# Side-chain choices in a minibinder for an ABM domain-containing protein

The target was an ABM domain-containing protein from Bacteroidota.

Target sequence: MITIVAKFIVHKGQESAFLKLIEELGEASRAEDGNIEYVLHKKVDDPSTYCLIEKWKDQAAIDFHNNTPHFTGTVPKIVELAEVSIDLYEPV

Starting minibinder sequence: MSIAELEQLLKELKADLKQYQKEFAENPGDGRLRTGLIFAIAITEVKIPRTKREIKQKKKTEGNQ

Predicted structure:
Amino acid sequence: MITIVAKFIVHKGQESAFLKLIEELGEASRAEDGNIEYVLHKKVDDPSTYCLIEKWKDQAAIDFHNNTPHFTGTVPKIVELAEVSIDLYEPV
Amino acid sequence: MSIAELEQLLKELKADLKQYQKEFAENPGDGRLRTGLIFAIAITEVKIPRTKREIKQKKKTEGNQ
């Protein structure tokens, strides 16, 4: 199992557009066989900051996800609306 | 940022993109590295045209003086 933590600092005034894109991406991503979890979180003290917690079965599931039309078509639009950083984690 | 600083940033972004693409092509079996590179490439590909637009806007504003 691999956990991806994606942090988004959404540009001022872009929150609604960002949330729409993340919802569309999330719906399709959760339908993938290799997806265990795909949940957007809002930072408690900062209305512009979000954290997406993704859990995937293995690296092959992530590689498949990265080549889907919903990923390749949506991620470029999301990075227009937010500063993005990505970290990968595995169980201790 | 000044025009000069933005032009230096643009040069660095283009070099970074070229390096990320090279590393992606050279490491077909390293899925963890490739996943990070996909996001680095996507971010850099957005920043390049954004930086170009910012330079153009600053030159237009200064050119009107």
């Amino acid at each position: 199992m691999i956990t991806i933590v994606a942090k988004f600092i959404v540009h001022k005034g872009q929150e609604s557009a960002f949330l729409k894109l993340i919802e569309e991406l999330g719906e399709a991503s959760r339908a993938e066989d290799g997806n265990i979890e795909y949940v957007l979180h809002k930072k408690v003290d900062d209305p512009s900051t979000y954290c997406l917690i993704e859990k995937w079965k293995d690296q092959a599931a992530i590689d498949f996800h990265n080549n889907t039309p919903h990923f390749t078509g949506t991620v470029p639009k999301i990075v227009e609306l937010a500063e993005v950083s990505i970290d990968l984690y595995e169980p201790v | 940022m000044s025009i000069a600083e933005l032009e230096q940033l643009l040069k660095e972004l283009k070099a970074d993109l070229k390096q990320y693409q090279k590393e992606f092509a050279e490491n077909p079996g390293d899925g963890r590295l490739r996943t990070g590179l996909i996001f680095a490439i996507a971010i850099t590909e957005v920043k390049i045209p954004r930086t170009k637009r910012e330079i153009k806007q600053k030159k237009k504003t200064e050119g009107n003086q």

All structures and binding outcomes described here were computational predictions, not measurements.

## Helix 2 and its neighbour, helix 1

Trial 1 introduced R32N/I38T into the starting design, and predicted binding was weaker. Both positions lay on helix 2 of the binder, where Arg32 had formed a salt bridge with target Glu90 and Ile38 had rested against target Asn66 and Phe71. Asparagine lacks the charge and reach of arginine, and threonine offers less nonpolar surface than isoleucine. The variant could not be placed reliably on the target, and the effects of the two mutations could not be separated. The starting design remained the current lead.

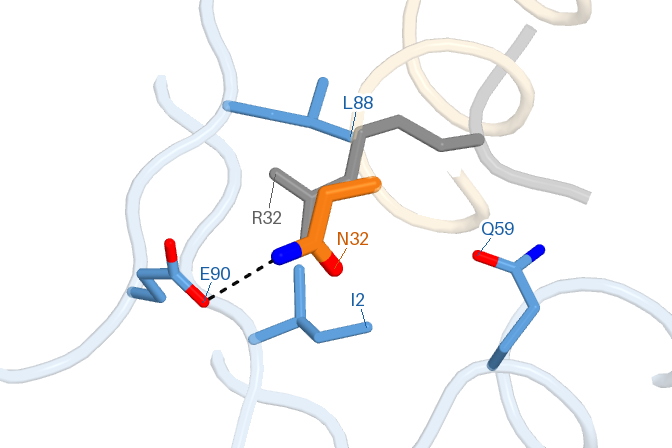
The binder's R32N mutation, with the old side chain in gray, the new one in orange, and target Ile2, Gln59, Leu88 and Glu90 in blue. Only one of the repeated predictions is pictured each time, with dashes for its possible hydrogen bonds; the text counts only contacts that most of the models share.

In trial 2, F39M made the modelled interaction stronger. Binder Phe39, on helix 2, had occupied a hydrophobic patch formed by target Phe71, Val75 and Ile86. Methionine kept the contacts with Val75 and Ile86 but gave up Phe71, and binder Thr35 lost its hydrogen bond to target Asn66. These losses did not explain the gain, although a flexible nonpolar chain may have fitted the patch more comfortably than a rigid ring. The F39M variant became the current lead.

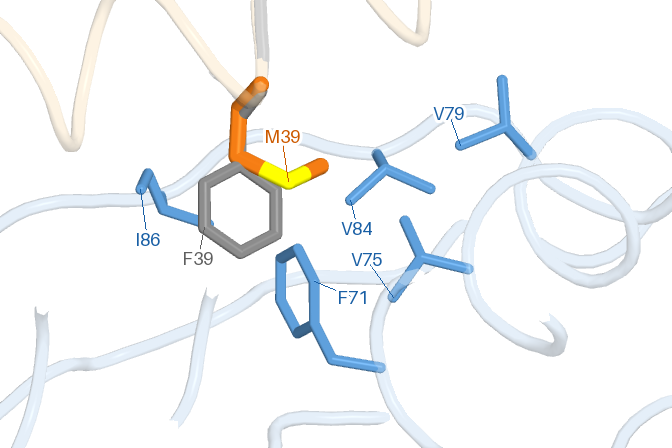
F39M in the binder, shown with target Phe71, Val75, Val79, Val84 and Ile86.

Trial 3 tested Y20V, and predicted affinity decreased sharply. Binder Tyr20 lay on helix 1 and had no persistent contact with the target, yet with valine there the binding arrangement became uncertain. The interface contacts offered no explanation. Possibly the large tyrosine helped hold the binder's helices together, a role that the smaller, β-branched valine would fill poorly. The mutation was dropped.

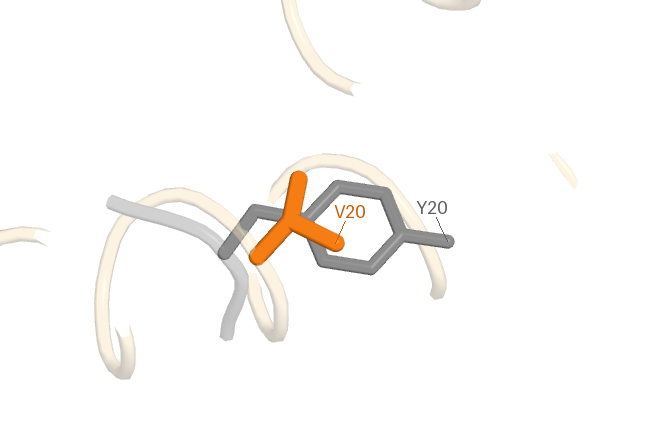
Y20V in the binder, with no target residue near enough to be drawn.

## The ends of the binding face

The pair V46H/R50F, in trial 4, was strongly disfavored by the calculation. Binder Val46, farther along helix 2, had nestled against target Val79 and Glu80. Binder Arg50 had formed a salt bridge with target Glu83 in the starting design, but in the current lead it only grazed target His11, Val79, Glu80 and Glu83. No dependable complex emerged for the variant. Histidine may have been too bulky for the valine site, or phenylalanine may have suited the acidic surroundings less well than arginine. Neither was kept.

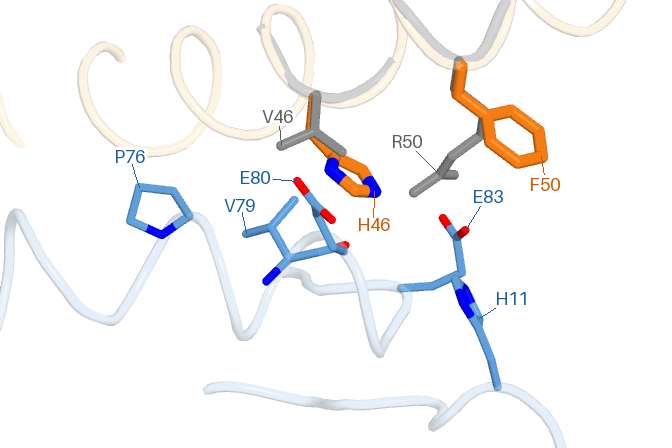
The V46H/R50F variant laid onto the earlier design's pose, beside target His11, Pro76, Val79, Glu80 and Glu83.

Trial 5 combined R32K/I38R, and the modelled interaction got weaker. Lysine preserved the charge with which binder Arg32 had paired with target Glu90, while arginine put a long, charged chain where binder Ile38 had met target Asn66 and Phe71. The second mutation was chemically the more drastic, but it was not tested alone, and the variant's placement was too uncertain to reveal new contacts. The current lead was unchanged.

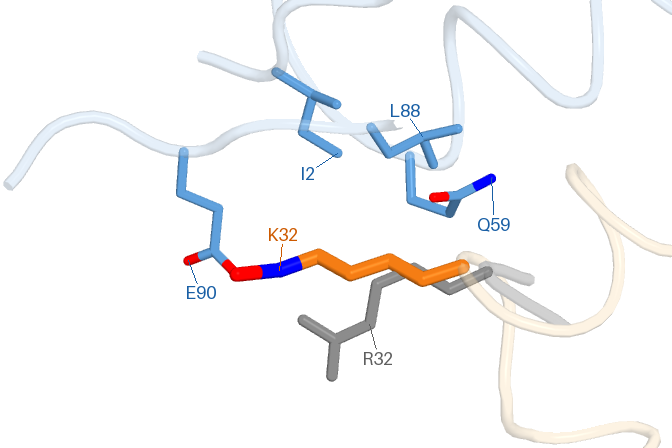
R32K in the binder, near target Ile2, Gln59, Leu88 and Glu90.

With I43L/R50L in trial 6, predicted binding was much weaker. In the current lead, binder Ile43 lay against target Val79, and binder Arg50 skirted the region around target Glu80 and Glu83. The variant had no well-defined position on the target. Leucine at 43 preserved hydrophobicity but moved the side chain's branch point, whereas leucine at 50 removed a positive charge near acidic residues. Either could have contributed, and both were discarded.

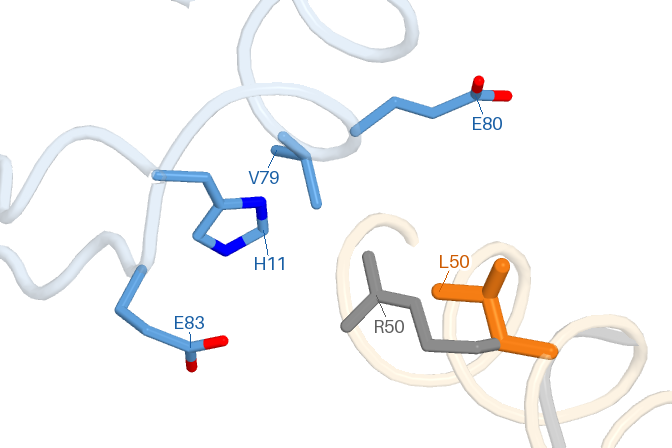
R50L, with the variant laid onto the earlier design's pose, alongside target His11, Val79, Glu80 and Glu83.

Trial 7, K47Y, brought a large decrease in predicted affinity. Binder Lys47, on helix 2, had made only glancing contact with target Glu83, and the tyrosine variant could not be positioned with confidence. So slight a contact hardly accounted for the result. Opposite charges attract without close packing, however, so lysine may have helped by complementing this acidic part of the target. Lys47 was retained.

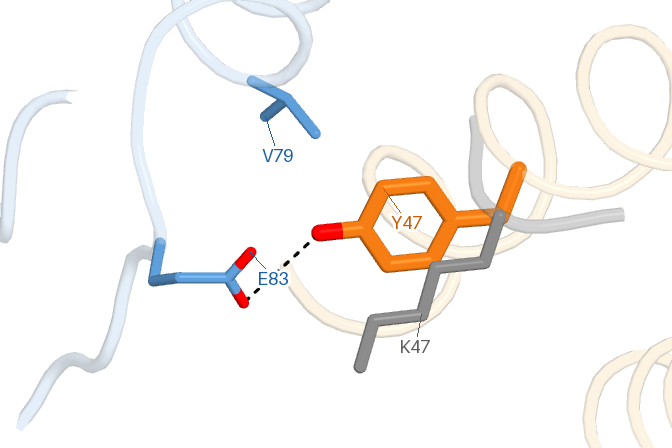
K47Y in the binder, with target Val79 and Glu83.

## Helix 1 and the central turns of helix 2

In trial 8, L6K left predicted binding about the same. Neither leucine nor lysine at this position on binder helix 1 made lasting contact with the target, which was consistent with the tolerance of a new charge. The mutation was not carried forward.

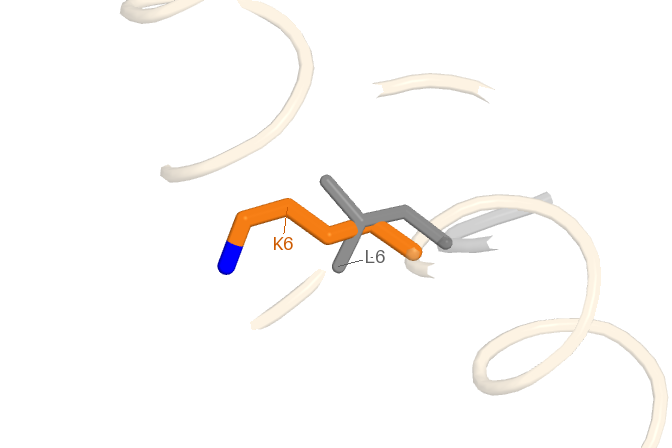
L6K in the binder, with no target residue close enough to appear.

Trial 9 introduced A42I, and the modelled interaction got much stronger. Binder Ala42, in the middle of the binding face, had scarcely reached target Val79. Isoleucine settled against target Phe71, Val75, Pro76 and Val79, a nonpolar surface in a helical region. The likely explanation was that the larger side chain filled space that a methyl group had left open, burying hydrophobic surface on both partners. The current lead now carried F39M/A42I.

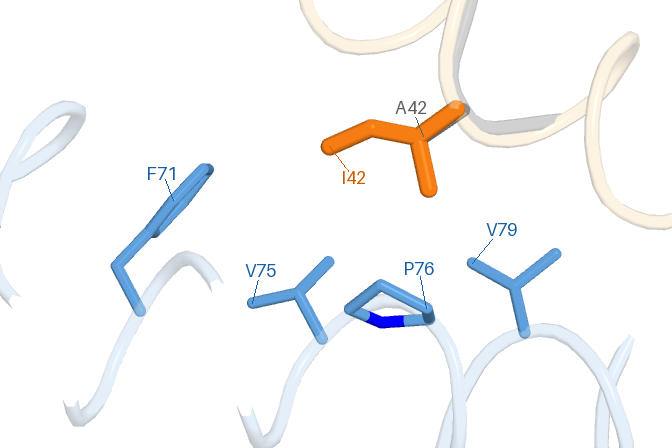
A42I in the binder, shown with target Phe71, Val75, Pro76 and Val79.

When I42V/R50A was tested in trial 10, predicted affinity decreased. Of the surface that binder Ile42 had covered, valine held only target Pro76. Alanine at 50 lost the faint contacts of arginine with target His11 and Glu83, while binder Ile43 gained a contact with target Val84. Reduced packing at 42 was a plausible cause, but the loss of charge at 50 could also have mattered. The current lead stayed as it was.

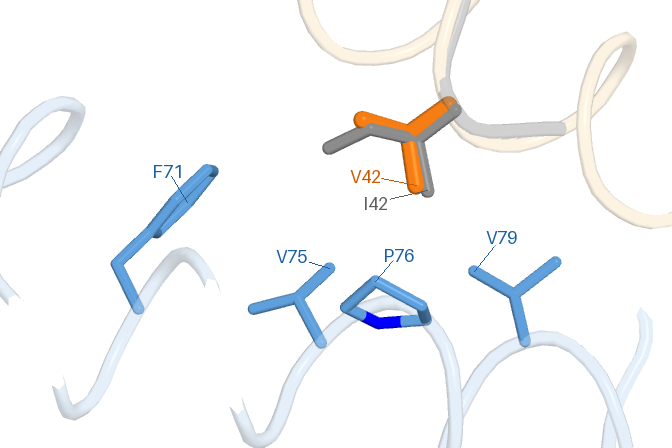
I42V in the binder, beside target Phe71, Val75, Pro76 and Val79.

Trial 11 paired I38N/R50K and was favored by the calculation. Where binder Ile38 had pressed against target Asn66 and Phe71, asparagine only brushed them. Binder Lys50 kept a faint contact with target His11 but not with Glu83, and binder Ile42 lost its packing against target Val79. The contacts therefore did not explain the improvement. Asparagine may have suited a partly polar site, and lysine preserved the positive charge, but neither could be credited alone. Both were carried into the current lead.

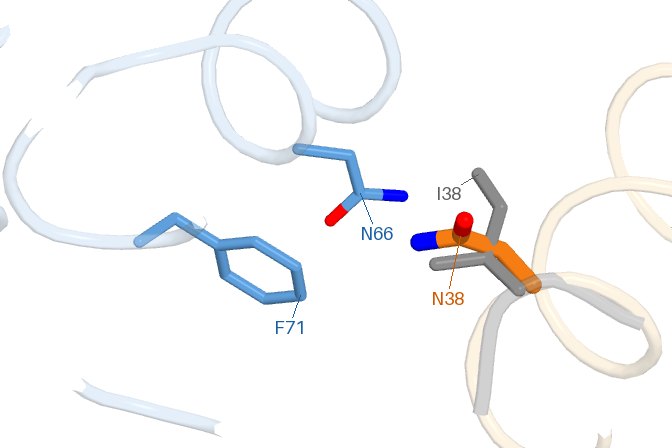
I38N in the binder, with target Asn66 and Phe71.

## The site around target Pro76, Val79 and Glu80

In trial 12, V46S made predicted binding much weaker. Binder Val46 had fitted against target Pro76, Val79 and Glu80, whereas the serine variant gave no trustworthy model of the complex. Being small and polar, serine probably could not replace the packing supplied by valine's methyl groups. The mutation was dropped.

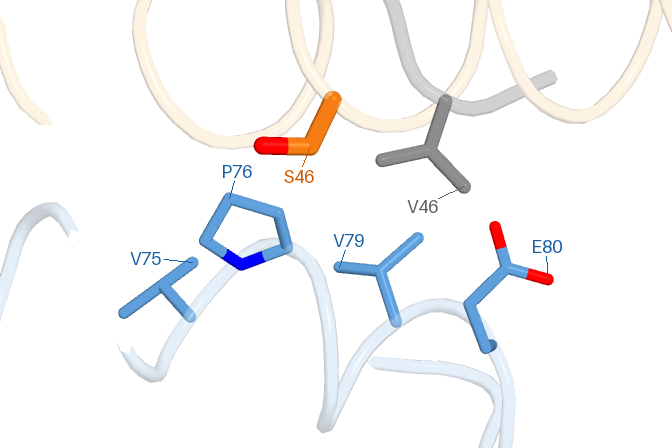
V46S in the binder, near target Val75, Pro76, Val79 and Glu80.

Trial 13 tested V46M, which the calculation strongly disfavored. The fit of binder Val46 against target Pro76, Val79 and Glu80 again gave way to an uncertain placement. Since methionine is nonpolar, hydrophobicity alone seemed insufficient, and its longer chain may have been hard to accommodate. Valine was kept.

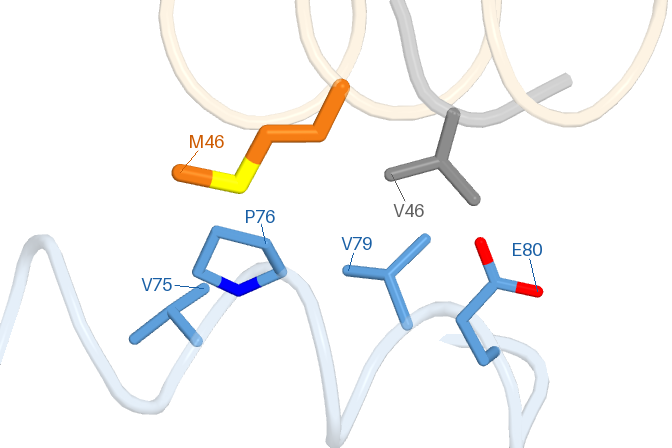
V46M in the binder, shown with target Val75, Pro76, Val79 and Glu80.

With V46L in trial 14, the modelled interaction got much weaker. Leucine still met target Pro76 and Val79 but exchanged Glu80 for Val75, and the binder shifted on the target. New packing appeared between binder Thr35 and target Gln59, binder Ile42 and target Asn66, and binder Ile43 and target Ile86. Meanwhile, binder Arg32 lost its packing against target Leu88, and binder Met39 and Ile42 both lost target Val75.

Taken together, the serine, methionine and leucine variants suggested that this site needed a side chain both nonpolar and compact, with even one extra carbon able to displace the helix. Val46 remained in the current lead.

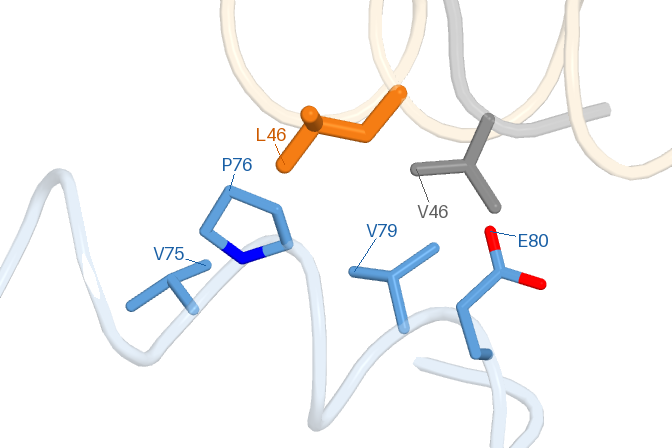
V46L in the binder, beside target Val75, Pro76, Val79 and Glu80.

## Side chains facing the target's strands

Trial 15 introduced R32S, and predicted affinity was essentially unchanged. Binder Arg32 had lain against target Leu88 and formed the salt bridge with target Glu90, whereas serine only skimmed target Gln59 and Leu88. The salt bridge thus appeared to contribute little, as often happens when water competes for the charged groups. This hinted that position 38 had mattered in trials 1 and 5, although those involved other replacements at 32 and earlier leads. The current lead kept Arg32.

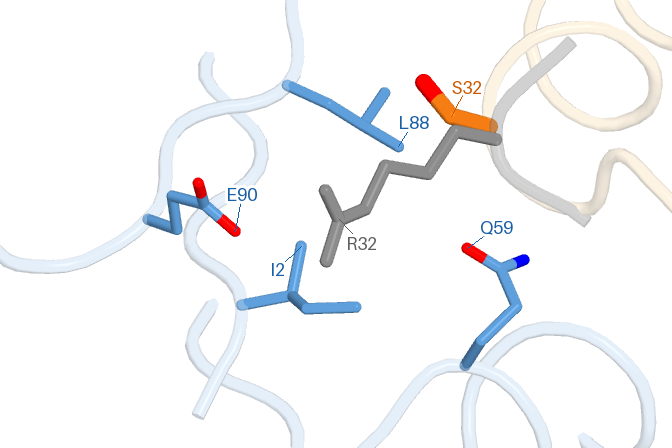
R32S in the binder, with target Ile2, Gln59, Leu88 and Glu90.

The mutation in trial 16 was M39A, and predicted binding was far weaker. Binder Met39 had spanned target Val75, in a helix, and target Ile86, in a strand. Alanine retained only Ile86 and probably left the hydrophobic patch underfilled. Set beside trial 2, this suggested that the position needed a long reach and benefited from flexibility. Met39 was retained.

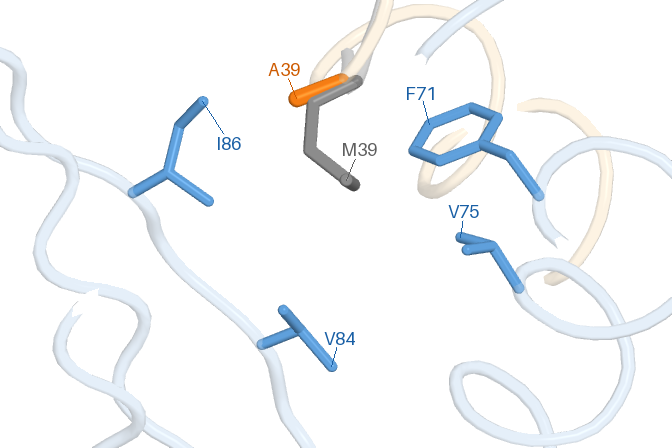
M39A in the binder, near target Phe71, Val75, Val84 and Ile86.

In trial 17, K47L decreased predicted affinity greatly. Binder Lys47 had still made only marginal contact with target Glu83, and no reliable binding arrangement was found with leucine, so the contacts again left the size of the effect unexplained. An aromatic and an aliphatic replacement had now fared alike, consistent with a need for positive charge, or at least a strongly hydrophilic side chain, at this position. The mutation was not kept.

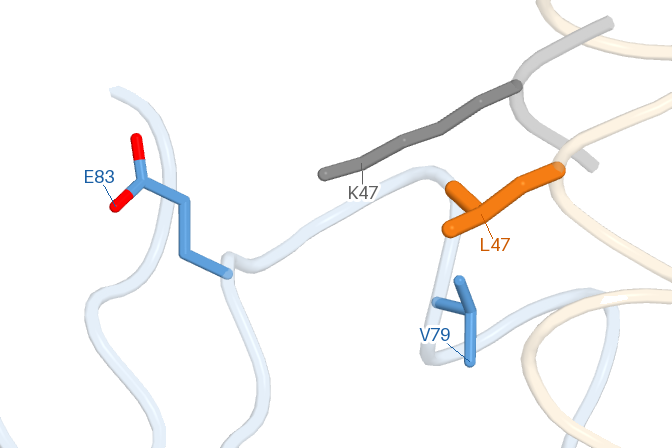
K47L in the binder, shown with target Val79 and Glu83.

## The interface as a whole

The highest-ranked design was the variant from trial 11, which carried I38N/F39M/A42I/R50K. Its predicted binding was much stronger than that of the starting design, and its interface was modelled with confidence.

Final minibinder sequence: MSIAELEQLLKELKADLKQYQKEFAENPGDGRLRTGLNMAIIITEVKIPKTKREIKQKKKTEGNQ

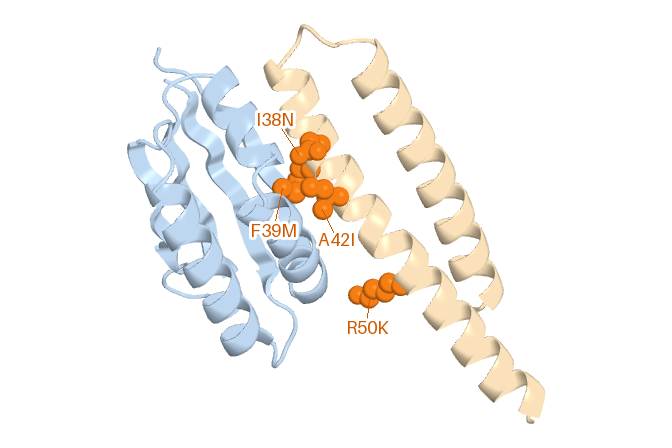
The whole final complex, with the target in pale blue, the binder in pale orange, and the side chains that differ from the start as orange spheres.

The predictions favored a closely fitted nonpolar strip along binder helix 2. Position 39 was best served by a long, flexible methionine reaching target Val75 and Ile86, position 42 by an isoleucine covering target Phe71, Val75 and Pro76, and position 46 by a compact valine against target Pro76, Val79 and Glu80. Binder Ile43 added packing against target Val79, though it was never mutated alone. At one end, binder Thr35 and the backbone of Gly31 hydrogen-bonded to target Gln59, and Thr35 also met target Ile62 and Leu88. Neither of those binder residues was varied, so their importance remained untested.

Around this strip, the calculation favored lysine at binder position 47 and, as a pair, asparagine at 38 with lysine at 50, while position 32 tolerated serine in place of its salt-bridging arginine. It disfavored shrinking Met39 to alanine, making Val46 larger or polar, exchanging Lys47 for tyrosine or leucine, and replacing Tyr20 on helix 1 with valine. Every variant lacking a positive charge at 50 was also disfavored, although each carried a second mutation. Overall, the predictions favored nonpolar side chains sized to each central site, with positive charge kept near target Glu80 and Glu83.